The target is a LysR family transcriptional regulator from Hyphomicrobiales, possibly just one domain of the protein. The site is a largely hydrophobic surface where helices meet loops, including the start of the chain. The binder is a 125-residue nanobody, numbered sequentially along its chain rather than by an antibody scheme.

Target sequence: MDAEALNTFLTVYRQRGFSNAARVLNRTQPAISHRISLLEQELGIPLFERMSTGIALSQAGRVLLPYP

Starting binder: QVQLVESGGGVVQPGRSLRLSCAASGSMADFRLMGWYRQAPGKQRELVASILIDGSFTNYADSVKGRFTISRDNSKNTMYLQMNSLKPEDTAVYYCYALTVSGLTSSSSGSGFYWGQGTQVTVSS

A model of the two together, with the target as the first chain:
């Protein structure tokens, strides 16, 4: 539960993918995915969902976005 | 600044109930998620329950599911944890927490979480 975890979440959302977020944050994709998984466990909510078209923000993840 | 104040802890016999309250000060428009953690002696802190600010999602640890209910009262800026059928293994310090918009938007040095001081719950005969 630190600022880096929350920034990672927002970066994945803004960059539209784990690979893009990994590039921007200078991390590997597995490290980004792991950090998101830990955040989901700490919050007790899913942040992203696997879709046939790729990764999407979950309904719960959308509530956490910084805009109402 | 956000301040969280827990109340309602105490000593009760197994099988009894307690209701914890968490009063929040500050702007509730900034809140996105609230919940409860607990820490028993010699154990790591664990998530007990969480609730999204709009009420659309709640989550419970498996160990409390069916016995505990998280809720909130929008008019009083207060979150509750109703704890029924209490067991000795529920003995812990219970902390409320909140995640705010400022923790999500700033990439700031802040943690994004605010914590209460904790309230002791002891379940013993």
């Amino acid at each position: 539960m630190d600022a880096e975890a929350l920034n990672t979440f927002l970066t994945v959302y803004r960059q539209r993918g784990f690979s893009n977020a990994a590039r921007v944050l200078n991390r590997t994709q597995p490290a980004i995915s792991h950090r998101i998984s830990l955040l989901e466990q700490e919050l007790g909510i899913p942040l992203f969902e696997r879709m046939s078209t790729g990764i999407a923000l979950s309904q719960a993840g959308r509530v956490l976005l910084p805009y109402p | 600044q956000v301040q969280l104040v827990e109340s309602g802890g105490g000593v009760v016999q197994p099988g009894r109930s307690l209701r914890l309250s968490c009063a929040a000060s500050g702007s509730m428009a900034d809140f996105r998620l609230m919940g409860w953690y607990r820490q028993a002696p010699g154990k790591q802190r664990e998530l007990v329950a969480s609730i999204l600010i709009d009420g659309s999602f709640t989550n419970y640890a498996d160990s409390v599911k069916g016995r505990f209910t998280i809720s909130r009262d929008n008019s009083k800026n207060t979150m509750y944890l109703q704890m029924n059928s209490l067991k000795p293994e529920d003995t812990a310090v219970y902390y409320c927490y909140a995640l705010t918009v400022s923790g999500l938007t700033s990439s700031s040095s802040g943690s994004g979480f605010y914590w209460g001081q904790g309230t002791q719950v002891t379940v013993s005969s």

Every structure and outcome here is a computed prediction, untested by experiment. Each trial is compared with the template, the best design so far, and its substitutions are carried forward only if they improve on it. Substitutions always belong to the binder.

Problem: What happens to predicted affinity for the target when F31I in CDR1 and T105Y in CDR3 are introduced?

Solution: It rises, and this variant becomes the template. Position 31 has no steady target contact with either side chain. T105 reaches only the target's P66, whereas Y105 also lies against L6, L10, L64 and L65 and hydrogen-bonds to the L64 backbone. The binder's R32 and S50 lose their bonds to target L65 and L43. An aromatic ring covering a hydrophobic patch is the likelier source of the gain, though neither substitution is tried alone.

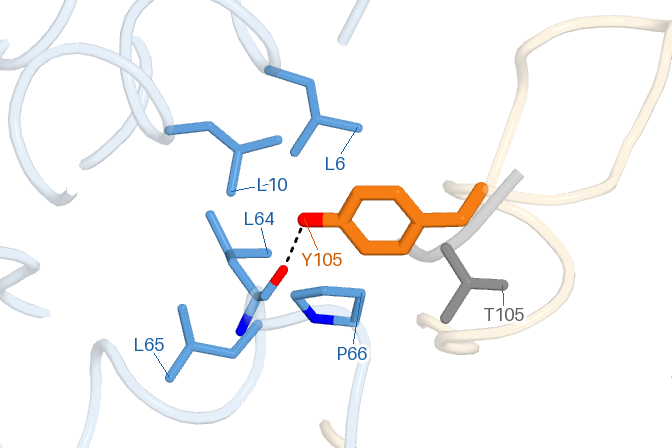
T105Y near target L6, L10 and L64 to P66, with the old binder laid onto the new pose, the old side chain gray, the new one orange and target residues blue. Here and below, any dashes link polar atoms that lie close in one sampled model; the text counts only contacts that most of the models share.

Problem: Would the variant with L52Y in CDR2 and Y97N in CDR3 be expected to bind less well than the template?

Solution: Yes, less well. L52 rests on the target's A60 and V63, and Y97 just grazes target L43. The variant cannot be placed reliably, so its contacts are unknown. Tyrosine may fit poorly at 52, or asparagine may leave a gap at 97.

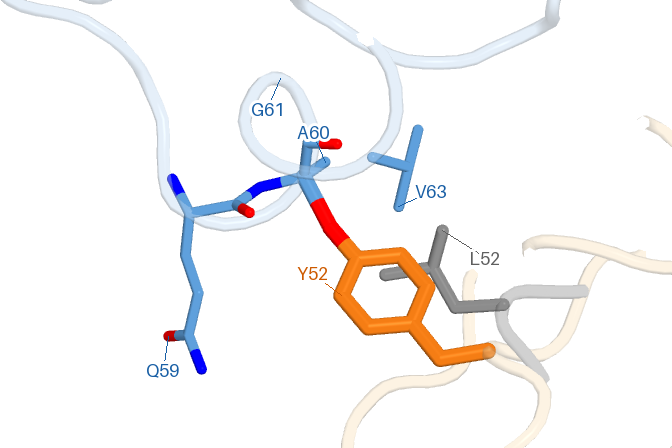
L52Y beside target Q59, A60, G61 and V63.

Problem: Do R32I in CDR1 and N59W in CDR2 weaken predicted binding?

Solution: Yes, they do. R32 hydrogen-bonds to the target backbone at V63 and Y67 and touches V63 and P68, while N59 bonds to the backbone of target G44. No dependable pose emerges. Isoleucine cannot make side-chain hydrogen bonds and tryptophan is much bulkier than asparagine, so either could be responsible.

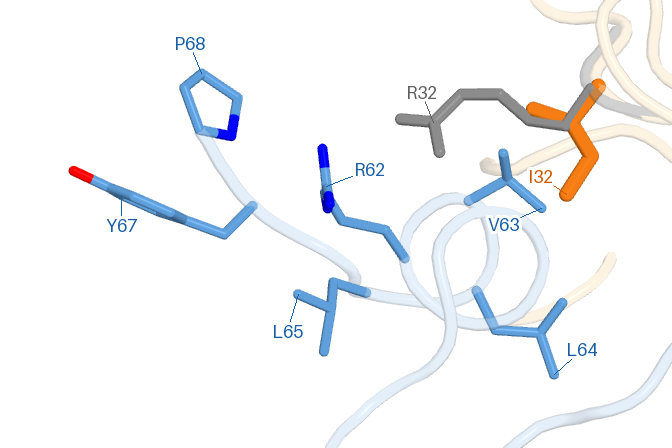
R32I with target R62 to L65, Y67 and P68.

Problem: How does modelled affinity respond to L33N in CDR1?

Solution: It falls. L33 sits against the target's L43, and the variant's placement is uncertain. Asparagine is close to leucine in size but polar, which suggests that this spot needs a hydrophobic side chain.

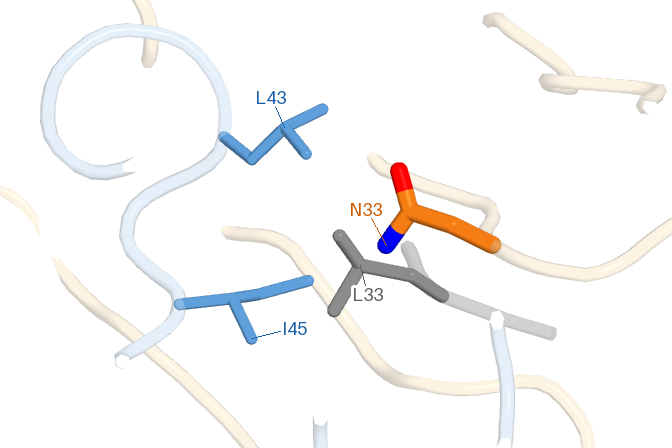
L33N next to target L43 and I45.

Problem: Is the L52S variant, changed in CDR2, predicted to bind less well than the template?

Solution: Yes, less well. Leucine covers the target's A60 and V63, but serine only brushes V63. The binder's F57 now reaches A60 and its R32 regains a bond to the L65 backbone, while L33 loses target L43. A small polar residue probably leaves this nonpolar surface poorly covered.

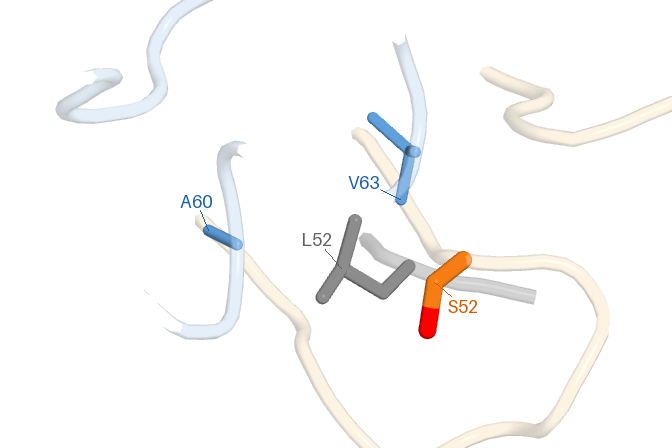
L52S with target A60 and V63.

Problem: Does S50Q in CDR2 weaken computed binding?

Solution: Yes, it does. In this template S50 hydrogen-bonds to the backbone of target G44. Glutamine can form such bonds too, but the variant has no trustworthy pose. The longer side chain may not fit so close to the target's main chain.

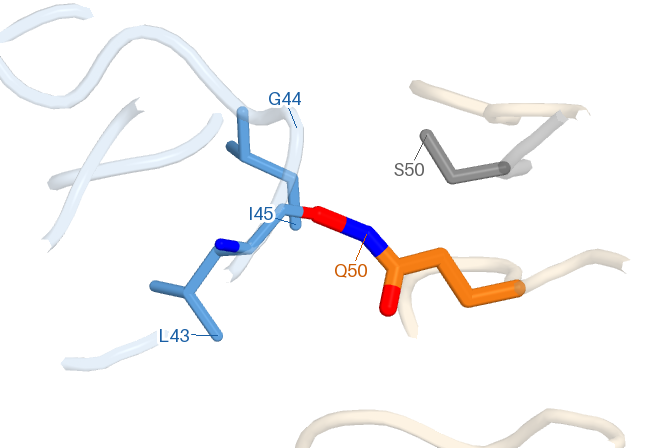
S50Q beside target L43, G44 and I45.

Problem: What happens to predicted affinity when N59V is introduced into CDR2?

Solution: It falls sharply. N59 lies against the target's G44 and hydrogen-bonds to its backbone, and with valine the binding geometry is unresolved. Glycine leaves the main chain exposed, which plausibly suits a compact amide better than branched valine or the large tryptophan tried earlier.

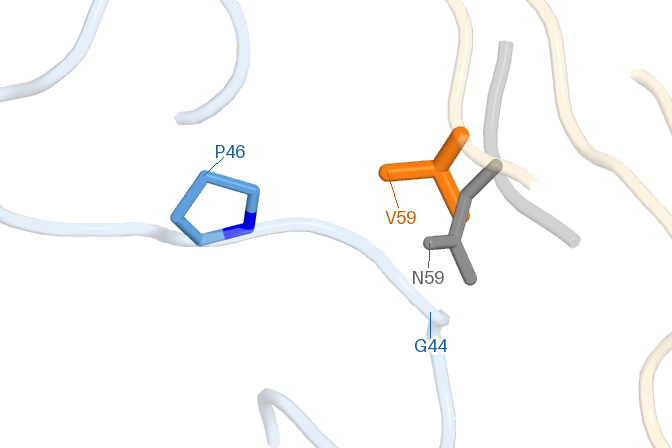
N59V near target G44 and P46.

Problem: Would the variant with L52M in CDR2 and L99V in CDR3 be expected to bind less well than the template?

Solution: Yes, less well. L52 covers target A60 and V63, while L99 lightly touches M1, L43 and L64. The variant yields no reliable complex. Both substitutions stay hydrophobic, so shape may matter here, although the pair does not show at which position.

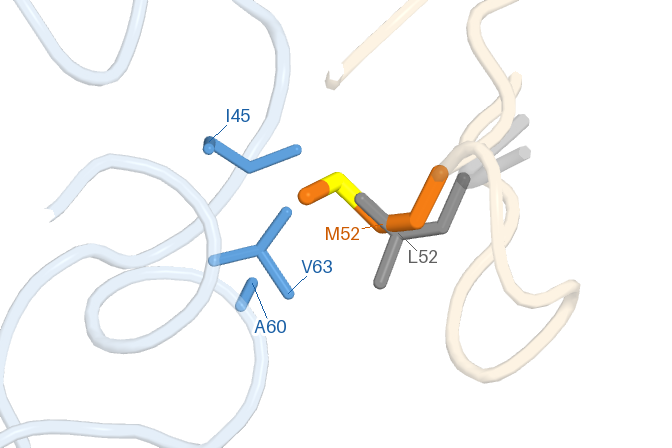
L52M with target I45, A60 and V63.

Problem: Do L52G in CDR2 and Y105V in CDR3 weaken modelled binding?

Solution: Yes, they do. Glycine removes the side chain that meets target A60 and V63. Valine removes the ring that spans target L6, L10 and L64 to P66, along with its hydrogen bond. The new pose is uncertain, but lost hydrophobic coverage at either place could explain the drop.

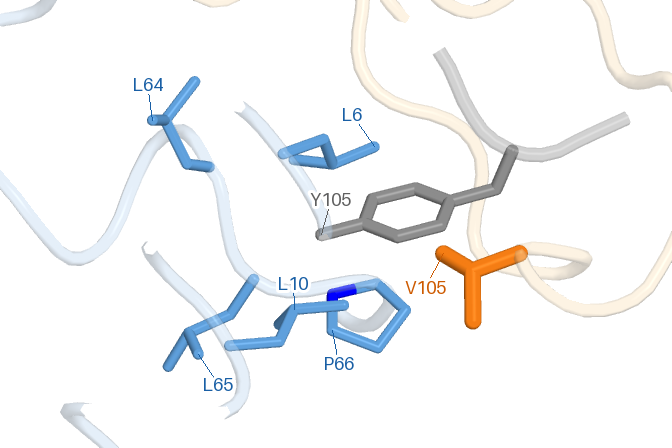
Y105V near target L6, L10 and L64 to P66, with the variant laid onto the earlier design's pose.

Problem: What becomes of predicted affinity with R32M in CDR1 and S50R in CDR2?

Solution: It falls steeply. Both original residues bond to the target backbone, R32 at V63 and Y67 and S50 at G44, and the variant finds no convincing pose. Methionine lacks arginine's hydrogen-bond donors, and arginine at 50 may be too long, as glutamine seems to be. Their separate effects are unknown.

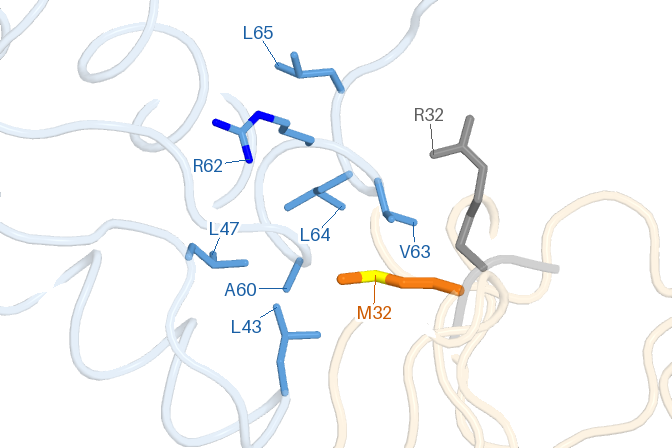
R32M with target L43, L47, A60 and R62 to L65.

Problem: Is the variant with Y105V and F113Y, both in CDR3, predicted to bind less well than the template?

Solution: Yes, less well. Y113 meets the target's M1 and L43 just as phenylalanine does. V105, however, keeps only P66, giving up L6, L10, L64, L65 and the hydrogen bond. The binder's L104 also loses target M1, and R32 loses its bond to Y67. The contacts point toward position 105, without clearing F113Y.

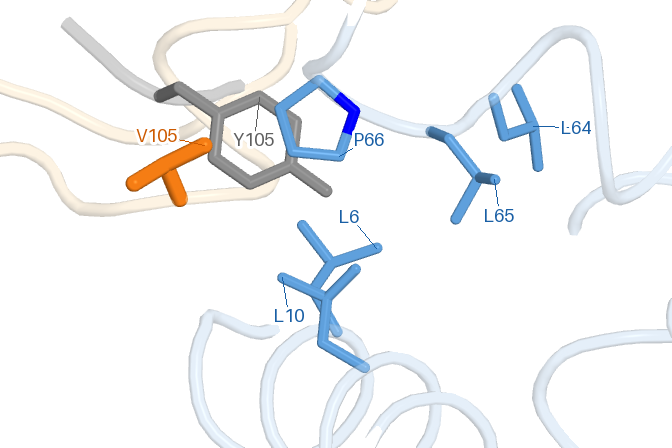
Y105V with target L6, L10 and L64 to P66.

Problem: Does D30Y in CDR1 weaken predicted binding?

Solution: No, it strengthens it greatly, and this variant becomes the template. Neither aspartate nor tyrosine contacts the target steadily, but the pose shifts. The binder's L33 gains target I45, S50 bonds to the L43 backbone, and R32 gains L64 while losing its bond to Y67. The effect seems indirect, perhaps through the shape of CDR1 or the removal of a charge; the contacts do not explain its size.

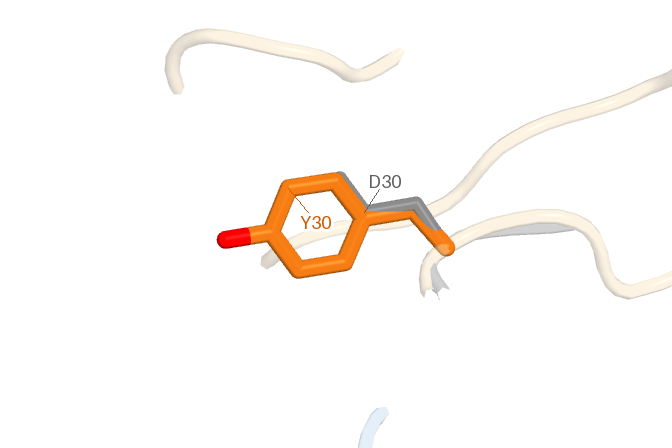
D30Y, with the old binder laid onto the new pose and no target residue close enough to draw.

Problem: What happens to computed affinity when I53K in CDR2 and G103R in CDR3 are introduced?

Solution: It drops sharply. I53 skims the target's V63, and G103 skims L10 and P66. The variant cannot be positioned with confidence. Both substitutions bring long, positively charged side chains to hydrophobic surface, where either may be poorly accommodated.

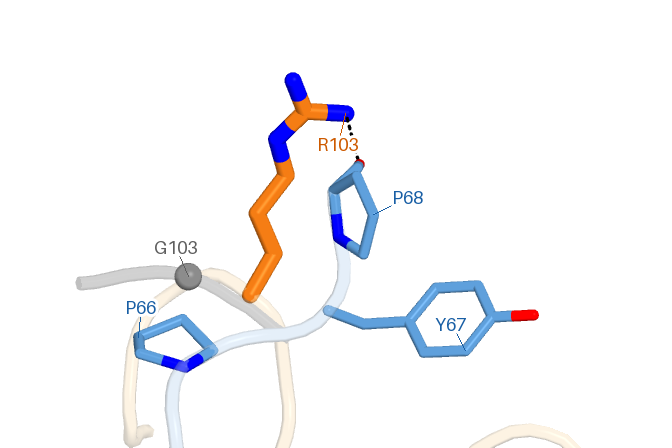
G103R near target P66, Y67 and P68.

Problem: Would the variant with D54Y in CDR2 and G112L in CDR3 be expected to bind less well than the template?

Solution: Yes, much less well. D54 rests against target V63, and G112 is in faint contact with L6. No reliable pose is found. Added bulk might crowd either spot, or losing glycine might distort CDR3.

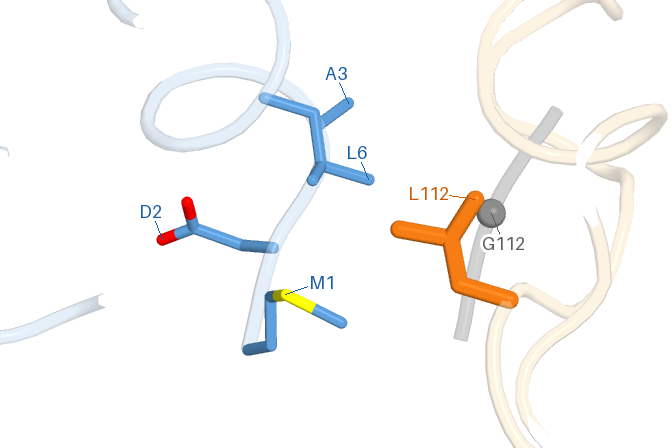
G112L beside target M1, D2, A3 and L6.

Problem: Do Y97F and V101I, both in CDR3, weaken modelled binding?

Solution: No, they strengthen it, and this variant becomes the template. F97 keeps the contact that tyrosine now makes with target M1. V101 reaches only P66, but I101 also meets L6, F9 and L64. The binder's L33 gains target L64, and its framework Y37 gains M1. Isoleucine's extra carbon plausibly fills a hydrophobic hollow, though Y97F may contribute.

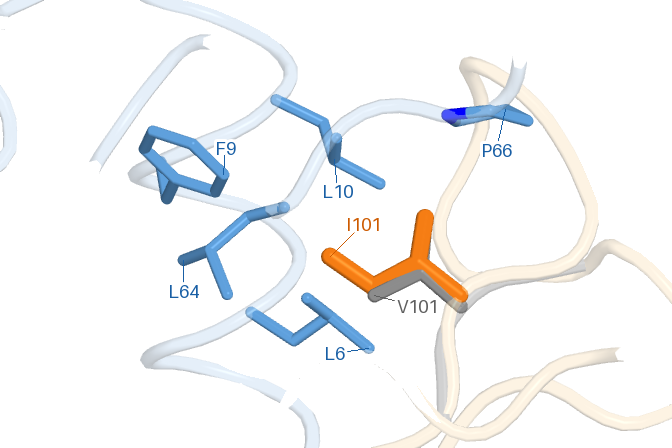
V101I among target L6, F9, L10, L64 and P66.

Problem: How does predicted affinity respond to Y105F and G112L, both in CDR3?

Solution: It falls steeply. By this stage Y105 lies against the target's R14, while F105 meets P66 instead. L112 touches target D2, A3 and L6, where glycine hardly reaches L6. Elsewhere the binder's L33, Y37 and D54 lose target L64, M1 and V63, respectively. New contacts thus need not help. G112L appears in two large predicted losses, which makes it suspect, but it is never tried alone.

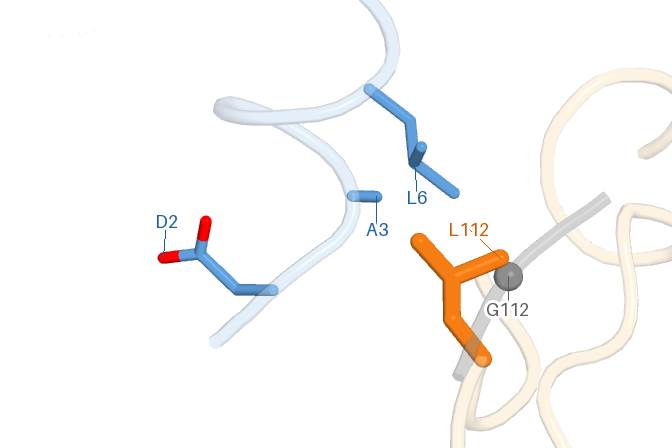
G112L against target D2, A3 and L6.

Problem: Is the S106A variant, changed in CDR3, predicted to bind less well than the template?

Solution: No, about as well, so the template stays. S106 touches the target's L6 and N7 and hydrogen-bonds to N7. Alanine keeps both neighbors without the bond. That bond apparently adds little, perhaps because water can satisfy the same groups.

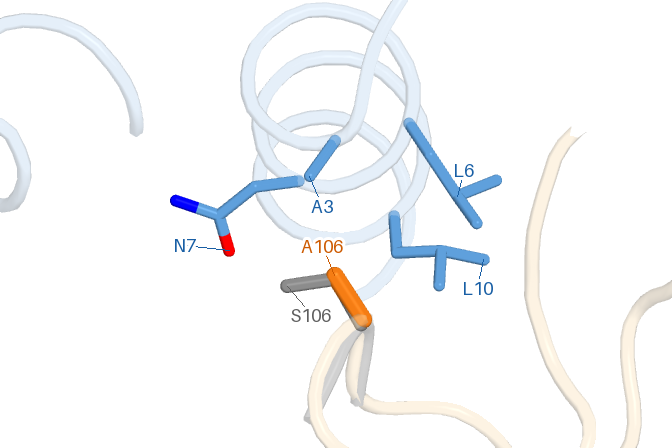
S106A with target A3, L6, N7 and L10.

Problem: Do S50T and F57L, both in CDR2, weaken computed binding?

Solution: No, binding looks unaffected, and the template is kept. T50 preserves serine's bond to the target's L43 backbone and adds contact with that residue. F57 lies on target I45 and P46, whereas L57 only grazes I45 and A60. The binder's N59 regains its bond to target G44, and L99 loses L43. Both substitutions may be harmless, or a gain may offset a loss.

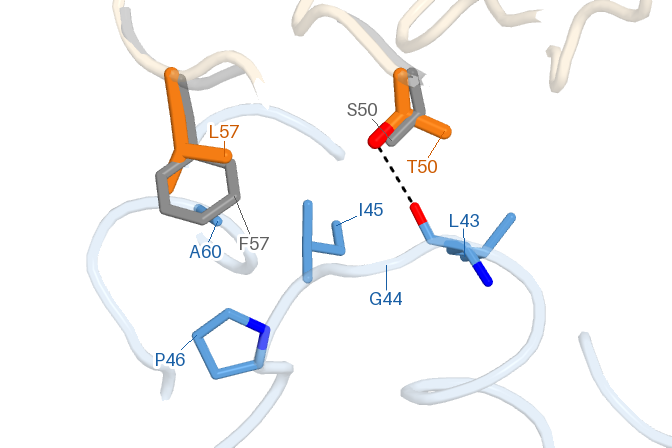
S50T and F57L near target L43 to P46 and A60.

Problem: What happens to predicted affinity when R32G is introduced into CDR1?

Solution: It falls. R32 bonds to the backbone of target V63 and lies along L64; glycine loses the bond and scarcely meets L64. The binder's L33 also loses L64, and CDR3 contacts rearrange. Like isoleucine and methionine, glycine has no side-chain donor, which supports the inference that arginine anchors CDR1 to the target backbone.

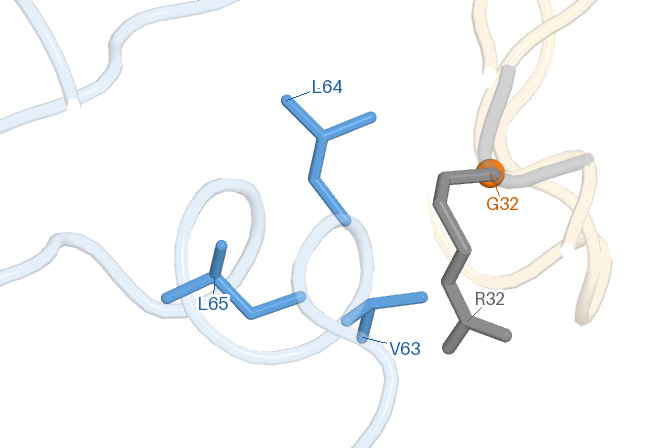
R32G beside target V63, L64 and L65.

The best design overall carries D30Y, F31I, Y97F, V101I and T105Y. It is predicted to bind far better than the starting nanobody, and its interface is modelled with confidence.

Final binder: QVQLVESGGGVVQPGRSLRLSCAASGSMAYIRLMGWYRQAPGKQRELVASILIDGSFTNYADSVKGRFTISRDNSKNTMYLQMNSLKPEDTAVYYCFALTISGLYSSSSGSGFYWGQGTQVTVSS

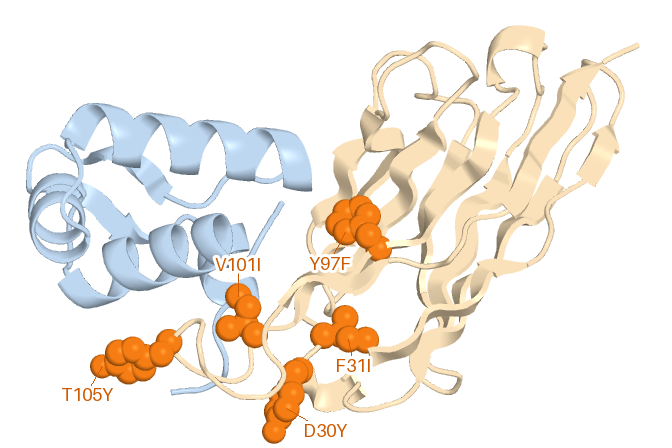
The final complex, with the target pale blue, the binder pale orange and side chains that differ from the start as orange spheres.

On this target, the predictions favor well-fitted hydrophobic side chains. The binder's L33 covers target L43, I45 and L64, L52 covers A60 and V63, and I101 reaches L6, F9, L64 and P66. Aromatic residues at 37, 97, 113 and 115 gather around target M1. Tyrosine is favored at 105, where it ends up against target R14, and at 30, despite making no steady contact.

The predictions also favor polar groups beside exposed target backbone: arginine at binder position 32, a small hydroxyl residue at 50 and asparagine at 59. Serine or alanine serves at 106, and leucine at 57 is tolerated alongside T50. They disfavor small or neutral polar replacements for the leucines at 33 and 52, long side chains at 50, and hydrophobic replacements or glycine at the backbone-bonding positions. Positive charges at 53 and 103 and added bulk at 54 and 112 also look best avoided, though that evidence comes only from paired substitutions.